Engineer: The target is a WGR domain-containing protein from Corallococcus.
Target sequence: MSHFLANEALRSVVLYHPKPTEGWRYAVYTRKGGILDGRLLDSTPSTSFDEAQARMEQKLVELFGRPSTLRWEETSPGWWTGEALDGEA
The parent sequence is an antibody Fv, numbered sequentially along each chain, with H: for heavy and L: for light: VH: QVQLVQSGAEMKKPGSSVKVSCKASGGTFSIIVFDWVRQAPGQGLEWMGGINPEYDYTKYAEKFQGRLTITADRATNTAYMELSSLRFEDTAIYYCARLEYNLRYGKQKEYWGQGTLVTVSS VL: DIVMTQSPLSLPVTPGEPASISCRSNQSRIGDSDINNINWYLQRPGQSPQVLIYFVDFRAPGVPDRFSGSGSGTDFTLKISRVEAEDVGVYYCMQRLGNVATFGPGTKVDIK

Predicted structure:
């Protein structure tokens, strides 16, 4: 199903590396309280945040059907939050 | 530290409606969802629907479409469900659950009410 | 429609021994991503359900480390490394996809 979240507005996404033996996971949060989580199956334990971020942003285009502008912050070791900048209005 | 307190047990006749309330005390997460889950005698848990009160955003399980209305009042931190056209098989304990998501850490907290017994009988 | 199954549906246990409960979803993916919002619940006799595990393998606050979750794709597992008498009750898995949720049928764990 493409554009599963097309009728939603992105609020934030958490991108995280929960274990040294697996790749990255994500949790997408919409402004209306939608929650969608998953794993970046093309990522590995050695995948950098920059690469994971790029893949996550591609996933967000797939989910929403449009690009998003995010401000990323590492909130604890291996846990990153991207907050939507263009969905505030 | 969040407590969910549900309204008391109900005795109902077939064809009538029931409205159950679920009042939360406290809570400070950025995304909040109230779910309604029921459990018939000797049966498992059945998700009925849920609401994000901030946007009055609801989702319902297909089998309850047309009979179930979920609402919320943000001022009183209370969620409601109303189930109409009651049948004998609607006899169940009805639970509310409150999910709180922390946007900065992707963490979830979850609280359940004590349950409300609704008995549908002639 | 998401359909969740659990195996076994009834699990007699001896205290001190391990236990394992399986859960399977008929819908594992959105695009090329595995579903990760899989929760496990325990309902002790006469009580409301309580969350044990969220997001496949994160223990909820206060849950003993003898409980662990794992899995990917369509298949998920709850393990109890050593069963205690207080662990009797019905265990449910639940998948949330967006804001729609589905519980598994439950696994009744009881002392032999």
């Amino acid at each position: 199903m493409s554009h599963f979240l097309a009728n939603e507005a992105l609020r934030s996404v958490v991108l995280y590396h929960p274990k040294p033996t697996e790749g990255w996971r994500y949790a997408v949060y919409t402004r209306k309280g939608g929650i969608l989580d998953g794993r970046l199956l093309d990522s590995t334990p050695s995948t950098s945040f920059d690469e994971a971020q790029a893949r996550m942003e591609q996933k967000l285009v797939e989910l929403f059907g449009r690009p998003s502008t995010l401000r990323w912050e590492e909130t604890s070791p291996g846990w990153w939050t991207g907050e939507a900048l263009d969905g505030e209005a | 530290q969040v407590q969910l307190v549900q309204s008391g047990a109900e005795m109902k006749k077939p064809g009538s409606s029931v409205k159950v309330s679920c009042k939360a005390s406290g809570g400070t997460f950025s995304i909040i969802v109230f779910d309604w889950v029921r459990q018939a005698p000797g049966q498992g848990l059945e998700w009925m629907g849920g609401i994000n009160p901030e946007y009055d955003y609801t989702k319902y399980a297909e089998k309850f479409q047309g009979r179930l209305t979920i609402t919320a009042d943000r001022a009183t931190n209370t969620a409601y469900m109303e189930l109409s056209s009651l049948r004998f098989e609607d006899t169940a304990i009805y639970y509310c659950a409150r999910l709180e998501y922390n946007l900065r850490y992707g963490k979830q907290k979850e609280y359940w009410g004590q349950g409300t017994l609704v008995t549908v009988s002639s | 429609d998401i359909v969740m199954t659990q195996s076994p549906l009834s699990l007699p246990v001896t205290p001190g021994e391990p236990a394992s409960i399986s859960c399977r979803s008929n819908q594992s993916r959105i695009g090329d991503s595995d579903i990760n919002n899989i929760n496990w619940y325990l309902q002790r006799p006469g009580q409301s359900p309580q969350v044990l595990i969220y997001f496949v393998d994160f223990r909820a606050p206060g849950v003993p480390d003898r409980f662990s979750g794992s899995g990917s794709g369509t298949d998920f597992t709850l393990k109890i490394s050593r069963v205690e008498a207080e662990d009797v009750g019905v265990y449910y898995c639940m998948q949330r996809l967006g804001n729609v949720a589905t519980f598994g049928p439950g696994t009744k764990v009881d002392i032999k």
Everything we discuss, structures and binding effects alike, is computed; nothing has been measured. The first candidate carries two mutations, N to D at position H:52 and Y to H at position H:105. In CDR-H2, H:N52 hydrogen-bonds to the backbone of target K32; in CDR-H3, H:Y105 packs against target T75. Do they weaken the interaction?

Analyst: Yes, predicted binding weakens, so the parent sequence stays. H:D52 now rests on target G33 without the hydrogen bond to K32, and H:H105 only grazes target S76 and W79. Thinner contact at both positions may be the cause, but the pair can't be separated.

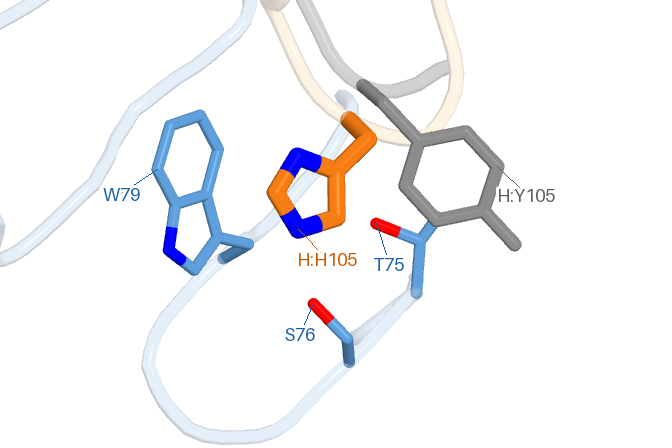
Close-up of Y to H at position H:105 near target T75, S76 and W79, with the old side chain gray, the new one orange and the target blue. These views use one predicted model apiece and draw its polar contacts as dashes; the text goes by what most predictions agree on, which may be fewer bonds.

Engineer: Next, Y to F at position H:55 and V to I at position L:56. In CDR-H2, H:Y55 packs on target R31 and K32 and hydrogen-bonds to the backbone of R31. In CDR-L2, L:V56 has only slight contact with target R25 and R39. Is binding better or worse?

Analyst: Neither; it is predicted to be unchanged, and nothing is carried forward. H:F55 loses the hydroxyl and its hydrogen bond but still packs on target K32, and now on G33. L:I56 just reaches R39. Keeping an aromatic ring at H:55 may be enough to hold this patch.

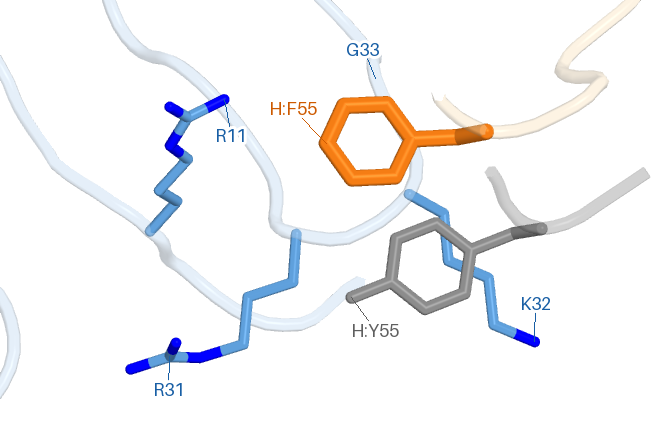
Close-up of Y to F at position H:55, with target R11, R31, K32 and G33.

Engineer: Now Y to Q at position H:55 with D to E at position L:34. H:Y55 has the contacts just described. L:D34, in CDR-L1, shares a backbone-to-backbone hydrogen bond with target R39 and packs on L41. Does this candidate favour or disfavour binding?

Analyst: It is predicted to disfavour binding, and the parent sequence stands. H:Q55 touches only target R31, while L:E34 keeps L41 but loses the bond with R39. Glutamine has no aromatic ring to spread over the arginine and lysine, a likely part of the loss. The share due to L:E34 is unknown.

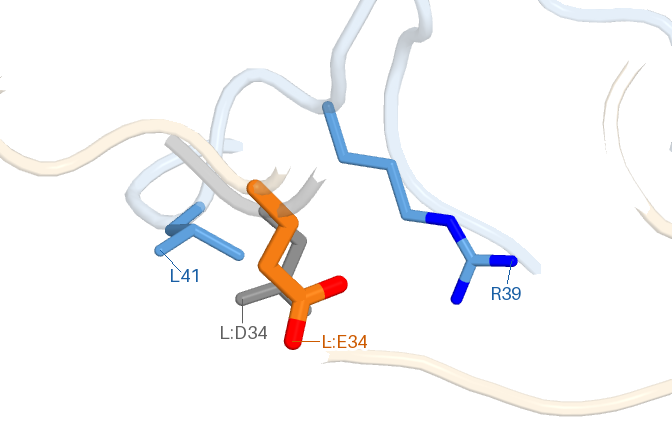
Close-up of D to E at position L:34, with target R39 and L41.

Engineer: How would you classify D to N at position L:57 together with N to Y at position L:99? In CDR-L2, L:D57 forms salt bridges with target K19 and R25, though E22 sits close by with like charge. In CDR-L3, L:N99 hydrogen-bonds to the backbone of target G33 and I35 and packs on G34.

Analyst: Affinity-reducing, by prediction, so neither mutation is kept. L:N57 retains only a hydrogen bond to target R25. L:Y99 trades its backbone bonds for hydrogen bonds to target E8 and T30, still packing on G34. Losing the negative charge between two basic residues is a plausible cause, but this candidate alone can't clear L:Y99.

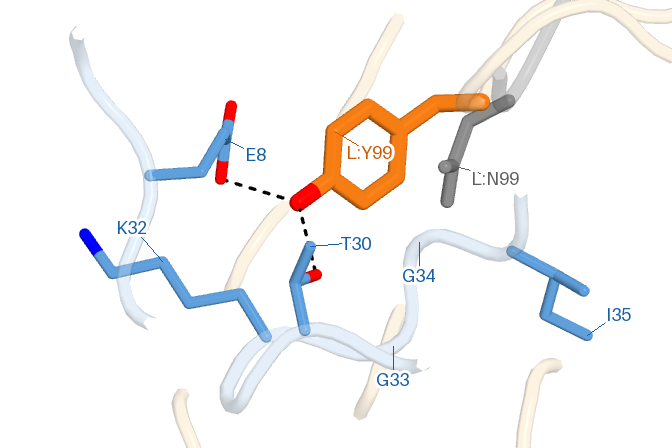
Close-up of N to Y at position L:99, with target E8, T30, K32, G33, G34 and I35.

Engineer: Two glycines next: G to P at position H:106 in CDR-H3 and G to L at position L:98 in CDR-L3. H:G106 makes slight contact with target V14 and Y29, and L:G98 with F4, I35 and L36. A gain or a loss?

Analyst: A predicted gain, and both mutations enter the parent sequence. H:P106 packs on target V14, Y16, A27 and W79. L:L98 packs on F4, L5 and G34 and adds a backbone-to-backbone hydrogen bond with I35. Nonpolar side chains where there were none probably bury more greasy surface, though the two can't be ranked against each other.

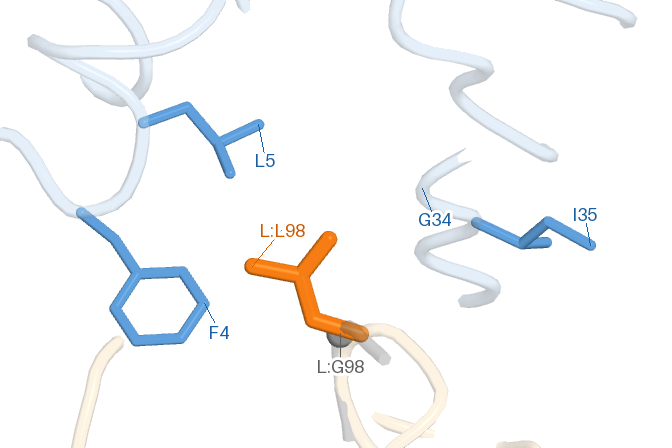
Close-up of G to L at position L:98, with target F4, L5, G34 and I35.

Engineer: On that parent sequence, what is the consequence of Y to M at position H:105 and D to S at position L:34? H:Y105 now packs on target W79. L:D34 keeps its backbone bond with R39 and its packing on L41, and also forms a salt bridge with K59.

Analyst: Probably no change in engagement, so the parent sequence is kept. H:M105 still packs on target W79. L:S34 has only light contact with D37, G38 and L41. The neighbouring L:D32 still pairs with K59, which may cover for the lost charge.

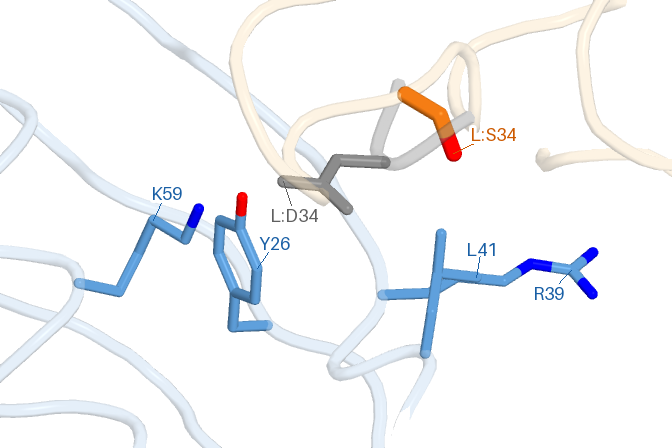
Close-up of D to S at position L:34, with target Y26, R39, L41 and K59.

Engineer: Back to CDR-H2, with Y to D at position H:55 and Y to Q at position H:57. H:Y55 packs on target K32, and H:Y57 on K32, G33 and G34. Does the interaction weaken?

Analyst: Yes, it is predicted to weaken, and neither mutation is adopted. H:D55 hardly meets target R31 and K32, and H:Q57 keeps K32 but leaves the glycines. Even with a charge opposite to lysine's, a small aspartate probably doesn't replace the tyrosine's broad surface. The blame can't yet be divided.

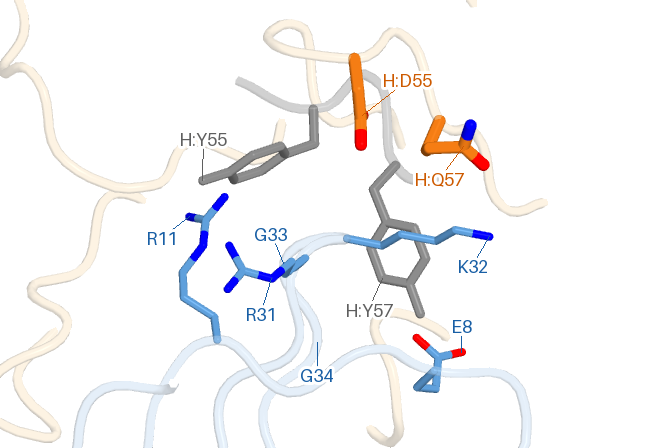
Close-up of Y to D at position H:55 and Y to Q at position H:57, with target E8, R11, R31, K32, G33 and G34.

Engineer: Is binding better or worse with L to P at position H:103 and R to S at position H:104? Both are in CDR-H3. H:L103 packs on target Y29; H:R104 forms salt bridges with E73 and E83 and packs on T75.

Analyst: Neither; the prediction is level, and the parent sequence remains. H:P103 spreads faint contact over several target residues, including Y29, and H:S104 is left with a hydrogen bond from its backbone to T75. The contacts don't explain why losing those salt bridges costs nothing.

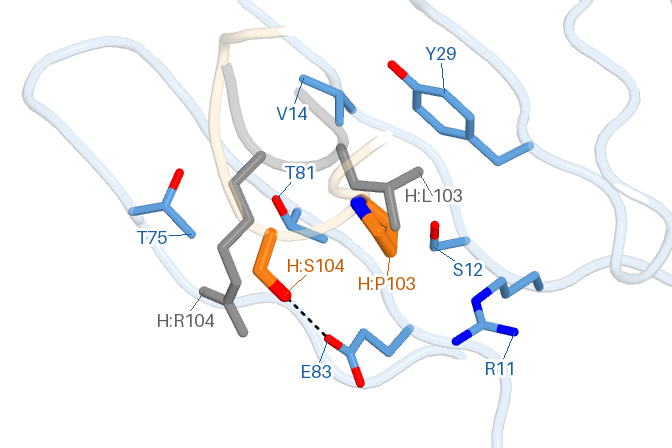
Close-up of R to S at position H:104 and L to P at position H:103, with target R11, S12, V14, Y29, T75, T81 and E83.

Engineer: Comment on I to F at position H:31, in CDR-H1, with D to L at position L:57. H:I31 packs on target Y29, and L:D57 still bridges K19 and R25.

Analyst: The pair is predicted to disfavour binding, so the parent sequence is unchanged. H:F31 slips off target Y29 to brush R11. L:L57 packs on P18 and R25 but can't form a salt bridge. The missing negative charge is again a reasonable suspect, with H:F31 a possible contributor.

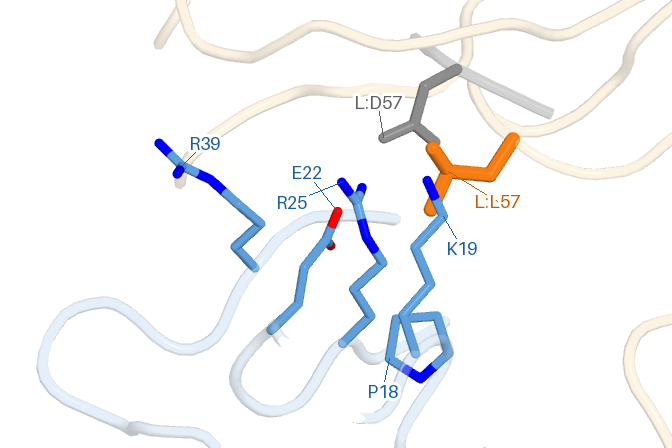
Close-up of D to L at position L:57, with target P18, K19, E22, R25 and R39.

Engineer: And the class of I to Q at position L:30 plus D to Q at position L:57? L:I30, in CDR-L1, packs on target F4 and L36; L:D57 has the same two salt bridges.

Analyst: Affinity-reducing, by prediction; neither is retained. L:Q30 holds on to target F4 but not L36, and L:Q57 has only weak contact with P18, K19 and E22. Glutamine is polar but uncharged, so the lost salt bridges may matter here too, though L:Q30 could share the cost.

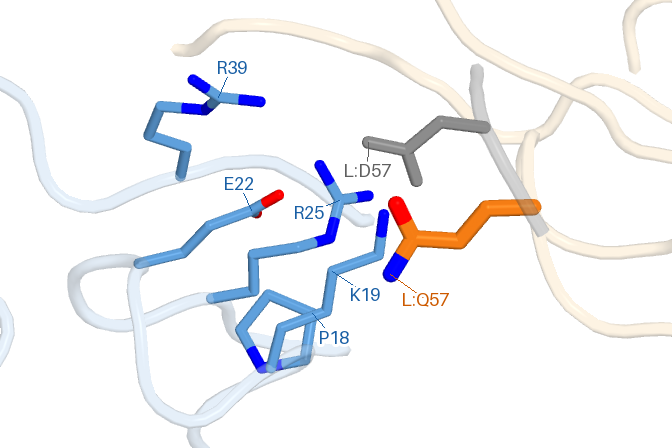
Close-up of D to Q at position L:57, with target P18, K19, E22, R25 and R39.

Engineer: Would Y to W at position H:55 with I to E at position L:30 be a gain or a loss? The old residues pack on target K32 and on F4 and L36, respectively.

Analyst: Neither one, by prediction, and the parent sequence carries on. H:W55 packs on target R11, R31, K32 and G33 and hydrogen-bonds to the backbone of R31. L:E30 drops F4 and L36, keeping slight contact with S2. The larger aromatic surface may be offsetting the loss at L:30, but that is a guess.

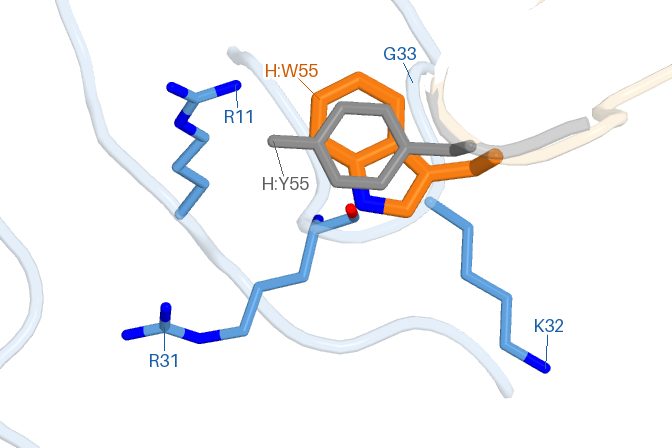
Close-up of Y to W at position H:55, with target R11, R31, K32 and G33.

Engineer: Predict the consequence of Y to I at position H:101, in CDR-H3, and F to I at position L:55, in CDR-L2. H:Y101 packs on target I35. L:F55 packs on D37, and its backbone hydrogen-bonds to R25.

Analyst: Probably stronger engagement, so both mutations join the parent sequence. H:I101 packs on target Y29 as well as I35. L:I55 keeps the backbone bond to R25 but gives up D37. A compact nonpolar side chain seems to suit the Y29 and I35 patch, though the gain belongs to the pair as tested.

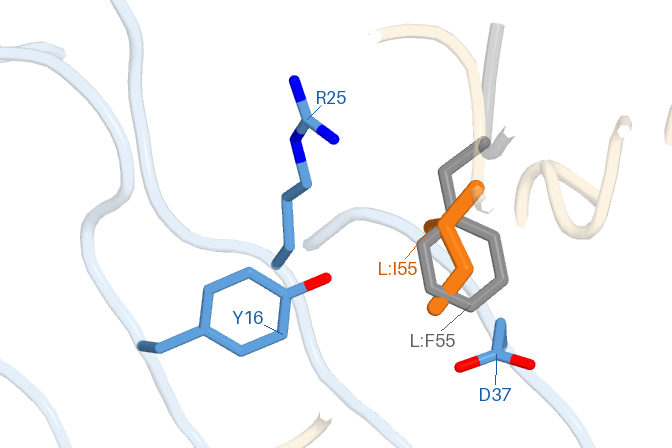
Close-up of F to I at position L:55, with target Y16, R25 and D37.

Engineer: From there, N to F at position L:37 and, once more, N to Y at position L:99. In CDR-L1, L:N37 hydrogen-bonds to target D37 and packs on it. L:N99 hydrogen-bonds to the backbone of G33 and packs on I35. Is the interaction weakened?

Analyst: No, it is predicted to tighten, and both mutations are carried forward. L:F37 packs on target I35 and D37. L:Y99 hydrogen-bonds to E8 and T30 and packs on E8, K32, G33 and G34. Tyrosine's ring and hydroxyl probably allow both kinds of contact. With L:D57 intact this time, L:Y99 looks less likely to have caused the earlier loss.

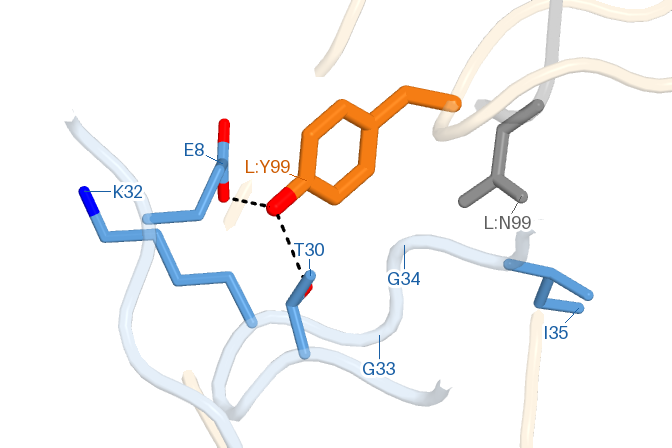
Close-up of N to Y at position L:99, with target E8, T30, K32, G33, G34 and I35.

Engineer: Better or worse with Y to Q at position H:57 and Y to L at position H:105? H:Y57 packs on target K32, and H:Y105 has little more than a graze with T75.

Analyst: Neither; predicted binding is unchanged, and the parent sequence stays. H:Q57 still packs on target K32, and H:L105 lightly meets S76 and W79. Little contact is lost, which fits the result. It also shifts suspicion for the earlier CDR-H2 loss towards H:D55.

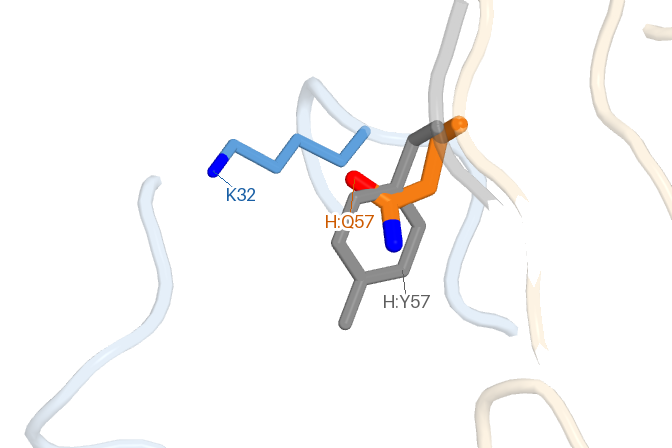
Close-up of Y to Q at position H:57, with target K32.

Engineer: Comment on D to R at position L:34 with F back to N at position L:37. L:D34 packs on target L41, and L:F37 on I35 and D37.

Analyst: The pair is predicted to do neither, favour nor disfavour, so the parent sequence holds. L:R34 packs on target L63, while L:N37 hydrogen-bonds to D37 and packs on it. Phenylalanine at L:37 may therefore be dispensable, unless L:R34 is compensating.

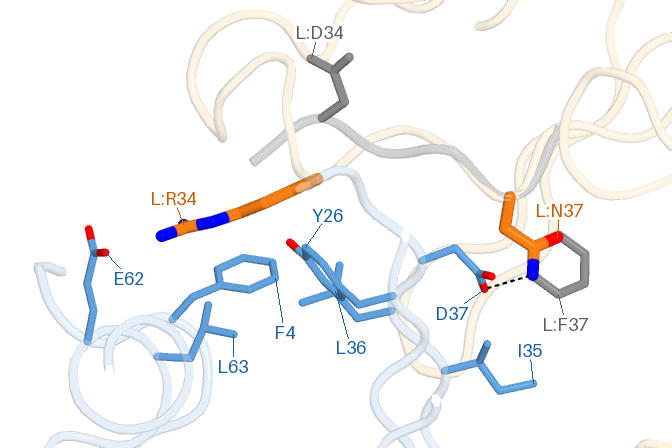
Close-up of D to R at position L:34 and F to N at position L:37, with target F4, Y26, I35, L36, D37, E62 and L63.

Engineer: Which sequence stands as the overall best?

Analyst: The one carrying H:P106, L:L98, H:I101, L:I55, L:F37 and L:Y99, predicted to bind far better than the start.
Final sequence: VH: QVQLVQSGAEMKKPGSSVKVSCKASGGTFSIIVFDWVRQAPGQGLEWMGGINPEYDYTKYAEKFQGRLTITADRATNTAYMELSSLRFEDTAIYYCARLEINLRYPKQKEYWGQGTLVTVSS VL: DIVMTQSPLSLPVTPGEPASISCRSNQSRIGDSDINFINWYLQRPGQSPQVLIYIVDFRAPGVPDRFSGSGSGTDFTLKISRVEAEDVGVYYCMQRLLYVATFGPGTKVDIK

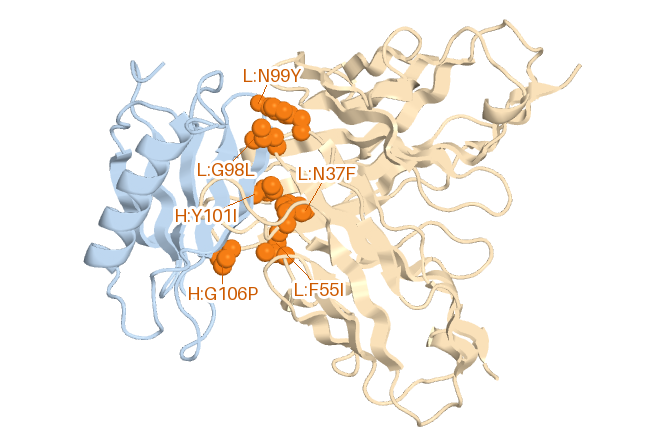
The whole final complex, target pale blue and binder pale orange, with the side chains that differ from the start as orange spheres.

Engineer: So what does this target want from a binder?

Analyst: The predictions favor a negative charge at L:57, between target K19 and R25. Asparagine, leucine and glutamine there all sit in weaker candidates, each alongside another mutation. They favor an aromatic at H:55 over target R31 and K32: phenylalanine and tryptophan hold level, while glutamine and aspartate appear in losses.

Nonpolar side chains suit H:106 near target W79, L:98 against F4 and L5, and H:101 against Y29, though each arrived with a partner. Tyrosine at L:99 reaches E8 and T30 and looks useful when L:D57 is kept. Isoleucine is the safer choice at H:31, on Y29, since phenylalanine was seen only in a loss.

Other positions look forgiving. H:105 accepts methionine or leucine, H:57 accepts glutamine, and L:34 accepts serine or arginine, all in level pairs. Even the H:R104 salt bridges appear dispensable. Above all, avoid removing the charge at L:57 or swapping the H:55 aromatic for a small or polar side chain.